Designing a nanobody against a zeta toxin domain protein

The target is a zeta toxin domain-containing protein from Bacteroidota, possibly a single domain of it. Its site combines hydrophobic β-strand side chains with neighbouring loops and a charged helical surface.

Target sequence: MINRINELLKENESFAFETTLSTRSYKNKISKAKEQGYTVTLLFFWLDNIELAKERVKIRVKEGGHHIPEDVIERRYLKGIYNLFDIYLPIIDNVLIFDNSYGKHELIAQKIITEELDILNKNKFSHLKEYYDKKR

Starting nanobody (VHH): QVQLQESGGGLVQPGGSLRLSCAASGSLDGIIFMGWYRQDPGKGRELVALIFDGGQKLYAGSVKGRFTISRDNAKNTVYLEMSSLKPEDTAVYYCNAFIARGPDYYEMFWGQGTQVTVSS

Predicted complex (target, then binder):
Amino acid sequence: MINRINELLKENESFAFETTLSTRSYKNKISKAKEQGYTVTLLFFWLDNIELAKERVKIRVKEGGHHIPEDVIERRYLKGIYNLFDIYLPIIDNVLIFDNSYGKHELIAQKIITEELDILNKNKFSHLKEYYDKKR
Amino acid sequence: QVQLQESGGGLVQPGGSLRLSCAASGSLDGIIFMGWYRQDPGKGRELVALIFDGGQKLYAGSVKGRFTISRDNAKNTVYLEMSSLKPEDTAVYYCNAFIARGPDYYEMFWGQGTQVTVSS
Repeated sequence: MINRINELLKENESFAFETTLSTRSYKNKISKAKEQGYTVTLLFFWLDNIELAKERVKIRVKEGGHHIPEDVIERRYLKGIYNLFDIYLPIIDNVLIFDNSYGKHELIAQKIITEELDILNKNKFSHLKEYYDKKR
Repeated sequence: QVQLQESGGGLVQPGGSLRLSCAASGSLDGIIFMGWYRQDPGKGRELVALIFDGGQKLYAGSVKGRFTISRDNAKNTVYLEMSSLKPEDTAVYYCNAFIARGPDYYEMFWGQGTQVTVSS
């Protein structure tokens, strides 16, 4: 993932990548892309509860993945949400937040080349935000 | 494999109108959105408009009220109706498609672009 972003920046082409946002390492890649004139778009796919995230991981393990302890799943789920609000929302030009819980991809909030987040589904966004606020 | 082909670009005077088309071939099962980005020389691509599988539409603030995105599912084609065009709308316009192929597996596809030039 990180090497692919560097390769695309060298060629001055548009790119896309998928991540859980549980790491802070993409902050510098995003800053470099913006310095080169790119507009960055983040697609954030949220599962509306931790138990669903555990269920999704169990399915992937049954299909050939390694076992992942539930406390690791919980930590990554929460850290992705924390990093979304603390790190990536402030610096990314376009952010699309989806509820991916039940076989549909519902857009629940968006930020489009503005500083202000536009909330499209208030109840679901409040549920997402609750995870972030509870850490505080 | 999905392939996207844009058409409808060209030269137009300020205040004029153009209609861009993007014909898709291949399987669109799992489509989340299709849409349009644009790119100035020496810069990255910026979002213009998206249309989601459920019909919801999203526009960049700079084109809101002037551009309209639409979809013809029978033809697997997405359109961008551009009106009140300004010199700053000059760019290469790229069609884009984002598709879920399975749990946590997504694909993003781009067309080769069509030039729009707004010149007085």

Numbering is sequential along each chain and follows no antibody scheme. At the start, binder Ile32 and Phe33 (CDR1), Phe52 and Leu58 (CDR2), and Phe98 and Tyr106 (CDR3) cover a patch that includes target Leu43, Phe45, Phe98, Leu107 and Ile112. All structures and effects on binding here are computed, so they are plausible estimates and not measurements. Each round edits the current lead, the best design so far.

1. F52I+Q56K, both in CDR2, gives a predicted gain. Binder Phe52 lies against target Phe98 and Leu107, while the smaller Ile52 keeps only Leu107. Binder Gln56 merely grazes target Leu107 and Leu120, whereas Lys56 rests on Leu120, probably through its long aliphatic stem. Either edit could be responsible, and both carry forward.

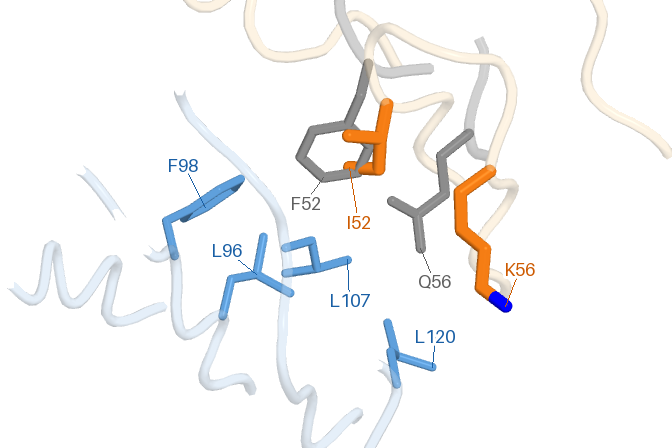
F52I+Q56K near target Phe98, Leu107 and Leu120, with old side chains gray, new ones orange and target residues blue. Dashes in these pictures mark polar contacts in a single prediction; the description keeps to bonds found in a majority of the models.

2. I32F+Y106M produces a large predicted loss. In the current lead, binder Ile32 nestles among target Phe45, Phe98 and His105, and binder Tyr106 contacts target Phe45 and His105 while hydrogen-bonding to Asn100. The variant cannot be placed reliably. Phenylalanine may crowd the first spot, and methionine lacks tyrosine's ring and hydroxyl. Both edits are dropped.

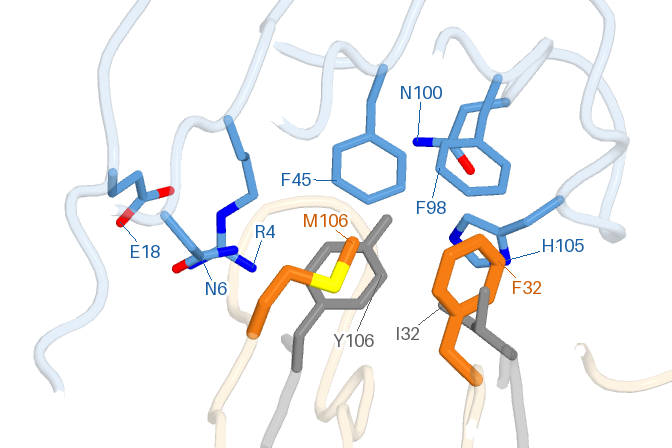
I32F+Y106M with target Phe45, Phe98, Asn100 and His105.

3. With P103L+D104I in CDR3 comes a predicted gain. Binder Pro103 hardly engages the target, but Leu103 leans on target Arg56 and forms a backbone hydrogen bond with it. Binder Ile104 gives up aspartate's salt bridge to that arginine, instead lying along target Arg56, Ile59 and Arg60, with a backbone hydrogen bond to Arg60. Despite its charge, this helix seems to offer a nonpolar surface built partly from arginine stems. Both edits join the current lead.

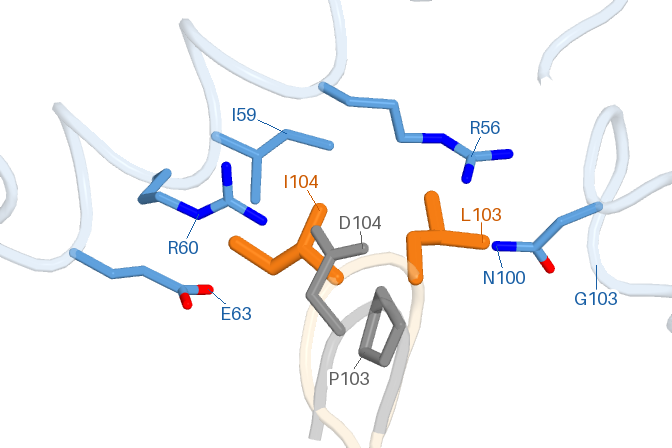
P103L+D104I beside target Arg56, Ile59, Arg60 and Glu63.

4. I52N+Y106N brings a large predicted loss and is discarded. In the current lead, binder Ile52 now reaches target Phe98 as well as Leu107, and binder Tyr106 spans target Phe45 and Asn100. No dependable complex emerges for the variant, plausibly because short, polar asparagine covers these hydrophobic surfaces poorly.

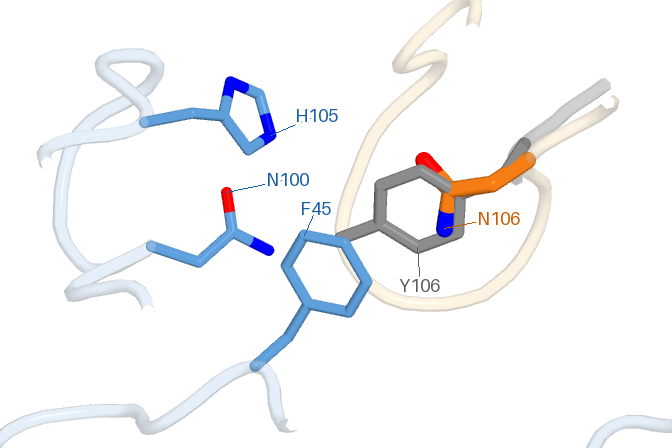
Y106N laid onto the earlier design's pose, near target Phe45, Asn100 and His105.

5. I52V+M108E leaves the prediction essentially unchanged. Binder Val52, a carbon smaller than isoleucine, keeps target Leu107 but loses Phe98. In CDR3, Met108 only brushes target Leu43, and Glu108 only brushes target Arg4 and Asn6. The nanobody shifts, shedding some framework contacts while its Leu103 reaches target Ile59. These changes may offset each other, and the current lead stays.

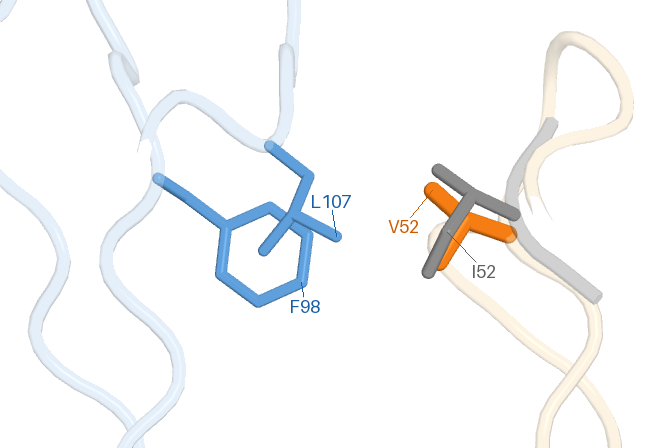
I52V next to target Phe98 and Leu107.

6. A large predicted loss follows I32T+L58R. Before the edits, binder Ile32 sits among target Phe45, Phe98 and His105, and binder Leu58 meets target Leu96 and Leu107. Afterwards the binding mode is uncertain. Burying a hydroxyl or a charge in these mostly nonpolar surroundings is probably costly, and neither edit is kept.

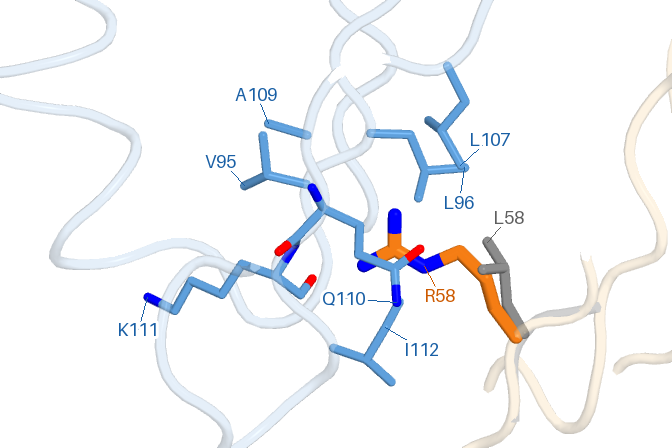
L58R laid onto the earlier design's pose, near target Leu96, Leu107, Gln110 and Ile112.

7. Y105A+Y106L, in CDR3, results in a large predicted loss and is set aside. Binder Tyr105 hydrogen-bonds to target Glu63, and binder Tyr106 to target Asn100 while covering Phe45. Neither new side chain can form a hydrogen bond, which may be why the variant finds no convincing placement.

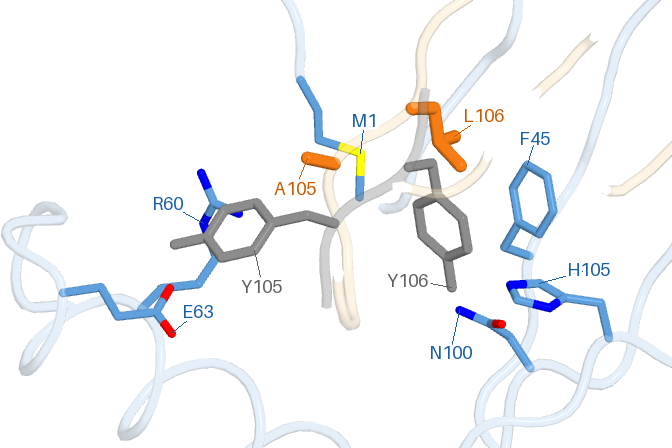
Y105A+Y106L with target Phe45, Arg60, Glu63 and Asn100.

8. For K56I+L103F, the outcome is a large predicted loss. Binder position 56 trades target Leu120 for Leu107. Binder Phe103 touches target Arg56 and Ile59 but lacks leucine's backbone hydrogen bond, and its neighbour Ile104 loses contact with both residues. The bulky ring may displace that neighbour from the helix, though its effect is not isolated. The current lead stands.

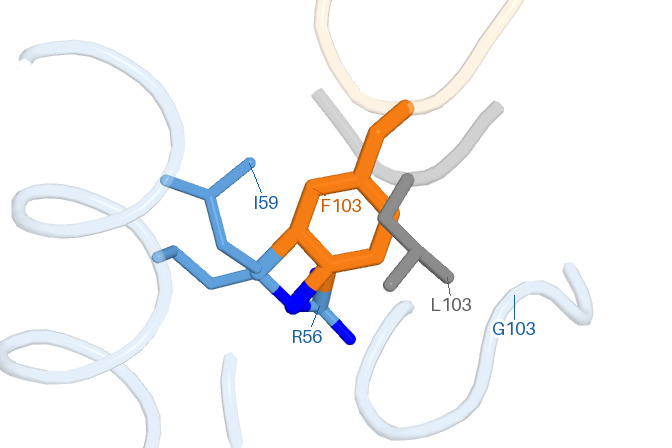
L103F beside target Arg56, Ile59 and Gly103.

9. L103T+Y106N shows a large predicted loss and goes no further. The edits replace binder Leu103, which holds target Arg56, and binder Tyr106, which holds target Phe45 and Asn100. The modelled complex is too uncertain to interpret, but smaller polar side chains would be expected to weaken both CDR3 footholds.

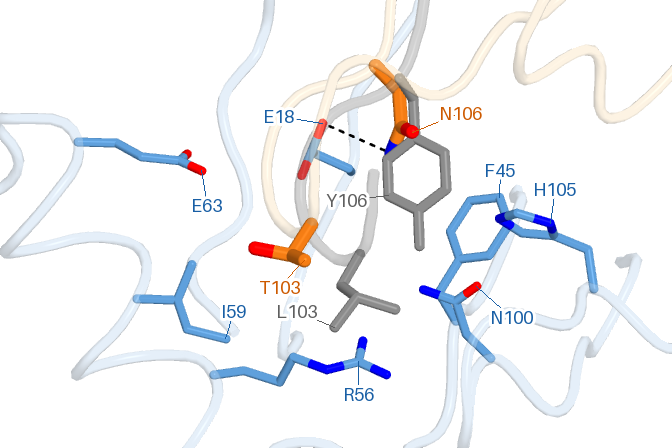
L103T+Y106N with target Phe45, Arg56, Ile59 and Asn100.

10. D53S+G54D, in CDR2, yields a predicted gain. Neither original residue has a stable target contact. Now binder Ser53 skims target His105, and binder Asp54 hydrogen-bonds to the backbone of target Leu107. Binder Lys56 also bonds to that backbone and forms a salt bridge with target Glu106, although binder Leu58 leaves Leu107. Moving the carboxylate along by one position appears to organize a polar network on this strand. Both edits are retained.

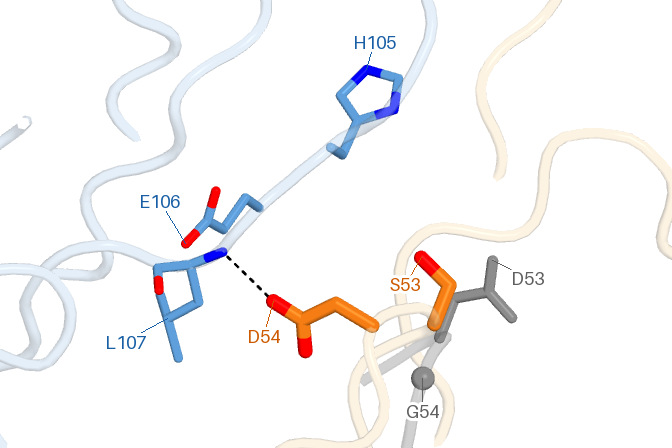
D53S+G54D alongside target His105, Glu106 and Leu107.

11. I32L+I104L leads to a predicted loss. Binder Leu32 keeps isoleucine's partners, target Phe45, Phe98 and His105. Binder Leu104 still touches target Arg60 but loses Arg56, Ile59 and the backbone hydrogen bond. Hydrogen bonds from binder Lys56 and Tyr105 also disappear. Since leucine and isoleucine are isomers, shape evidently matters at one or both positions, and the isoleucines stay.

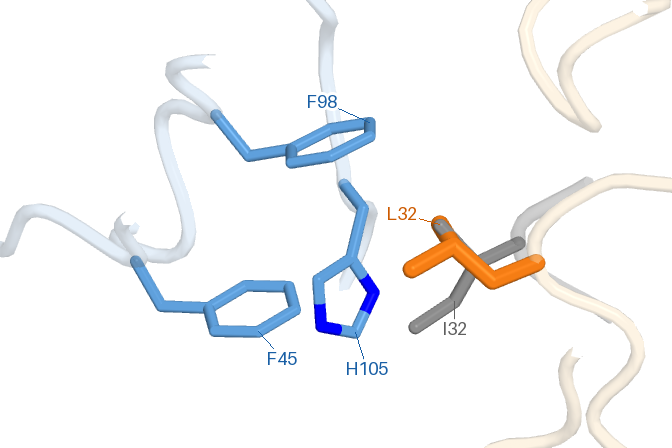
I32L among target Phe45, Phe98 and His105.

12. F98P+Y105F, in CDR3, gives a large predicted loss, with no trustworthy arrangement of the complex. Binder Phe98 covers target Leu43 and Phe45; proline removes that aromatic surface and may distort the backbone. Binder Phe105 lacks the hydroxyl that tyrosine can offer target Glu63. Both edits are rejected.

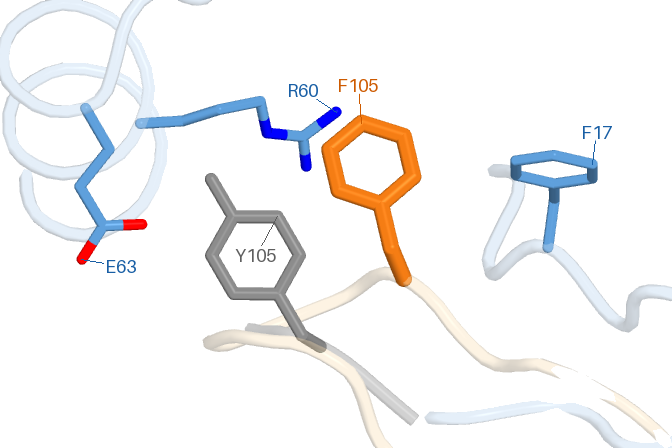
Y105F near target Phe17, Arg60 and Glu63.

13. D54Q+M108F comes out as a predicted loss. Binder position 108 exchanges a glancing contact with target Leu43 for a firmer one with Ala16. Binder Gln54, however, loses aspartate's hydrogen bond to target Leu107, and binder Lys56 loses its bonds to target Glu106 and Leu107. Disruption of the CDR2 network is the likelier cause, and the current lead is unchanged.

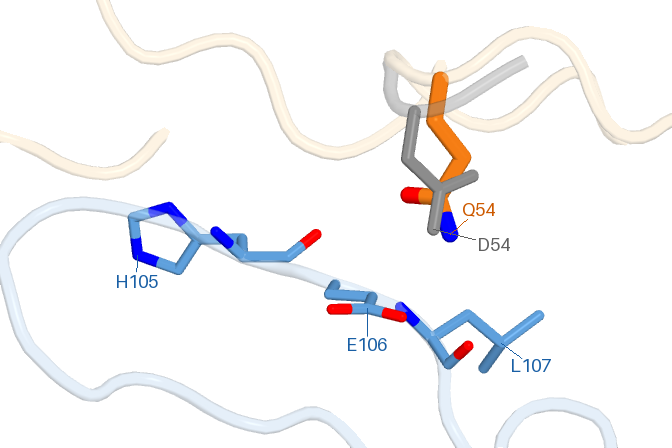
D54Q beside target His105, Glu106 and Leu107.

14. The result of I32R+Y105S is a large predicted loss, and the pair is dropped. The nanobody's position becomes uncertain. Arginine presumably fits badly where binder Ile32 meets target Phe45, Phe98 and His105, and serine may be too short to reach target Glu63 as binder Tyr105 does.

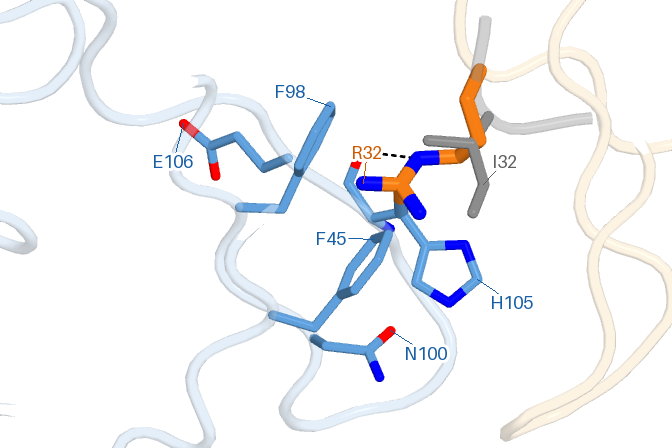
I32R with target Phe45, Phe98 and His105.

15. F98W+Y106I registers a predicted loss. Binder Trp98 keeps target Leu43 and reaches Asn6 and Leu8, but leaves Phe45. Binder Ile106 still touches target Phe45 without tyrosine's hydrogen bond to Asn100, and binder Lys56 loses its bond to target Leu107. The new contacts apparently do not repay those lost, so neither edit is adopted.

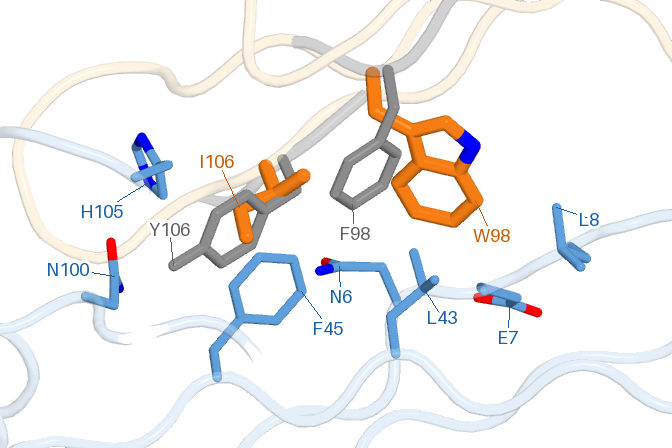
F98W+Y106I near target Asn6, Leu8, Leu43, Phe45 and Asn100.

16. Y105R+M108E delivers a predicted gain. Binder Arg105 replaces tyrosine's hydrogen bond to target Glu63 with a salt bridge. Binder Glu108 has no lasting contact, where methionine only grazed target Leu43. The charge pair is the likely explanation, although Y105R is never tested alone. Both edits are kept.

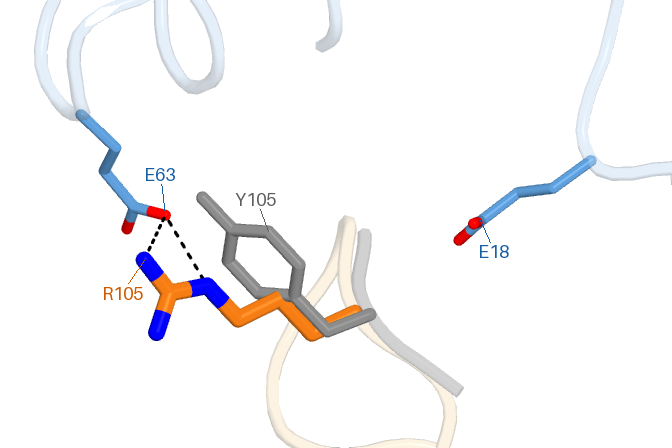
Y105R with target Glu18 and Glu63.

The best design overall comes from round 16 and carries F52I+D53S+G54D+Q56K+P103L+D104I+Y105R+M108E. It shows a large predicted gain over the start and a confidently modelled interface.

Final sequence: QVQLQESGGGLVQPGGSLRLSCAASGSLDGIIFMGWYRQDPGKGRELVALIISDGKKLYAGSVKGRFTISRDNAKNTVYLEMSSLKPEDTAVYYCNAFIARGLIRYEEFWGQGTQVTVSS

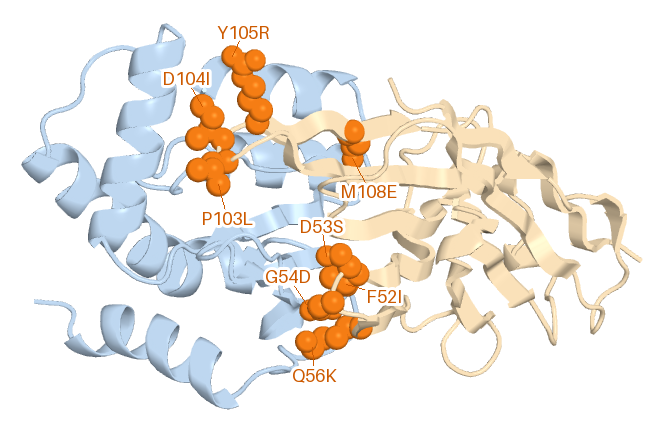
The whole final complex, with the target pale blue, the binder pale orange and side chains that differ from the start as orange spheres.

Against this target, the predictions favor a hydrophobic centre with well-placed polar contacts around it. Because edits come in pairs, preferences at single positions are inferences. Binder Ile32, Phe33, Phe98 and Tyr106 cover the patch formed by target Leu43, Phe45 and Phe98, with the tyrosine also bonding to target Asn100. Aliphatic side chains at binder positions 52 and 58 extend that cover to target Leu107 and Ile112.

On the helix, the predictions favor binder Leu103 and Ile104 against target Arg56, Ile59 and Arg60, and binder Arg105 opposite target Glu63. In CDR2, they favor Asp54 and Lys56 bonding to the backbone of target Leu107, with the lysine also pairing with target Glu106. Binder position 108 seems to contribute little direct contact.

The edits to avoid are those that accompany predicted losses: polar or charged residues in the hydrophobic centre, replacement of binder Phe98 or Tyr106, reshaping of binder Ile32, Leu103 or Ile104, and a side chain at binder position 105 that cannot bond to target Glu63.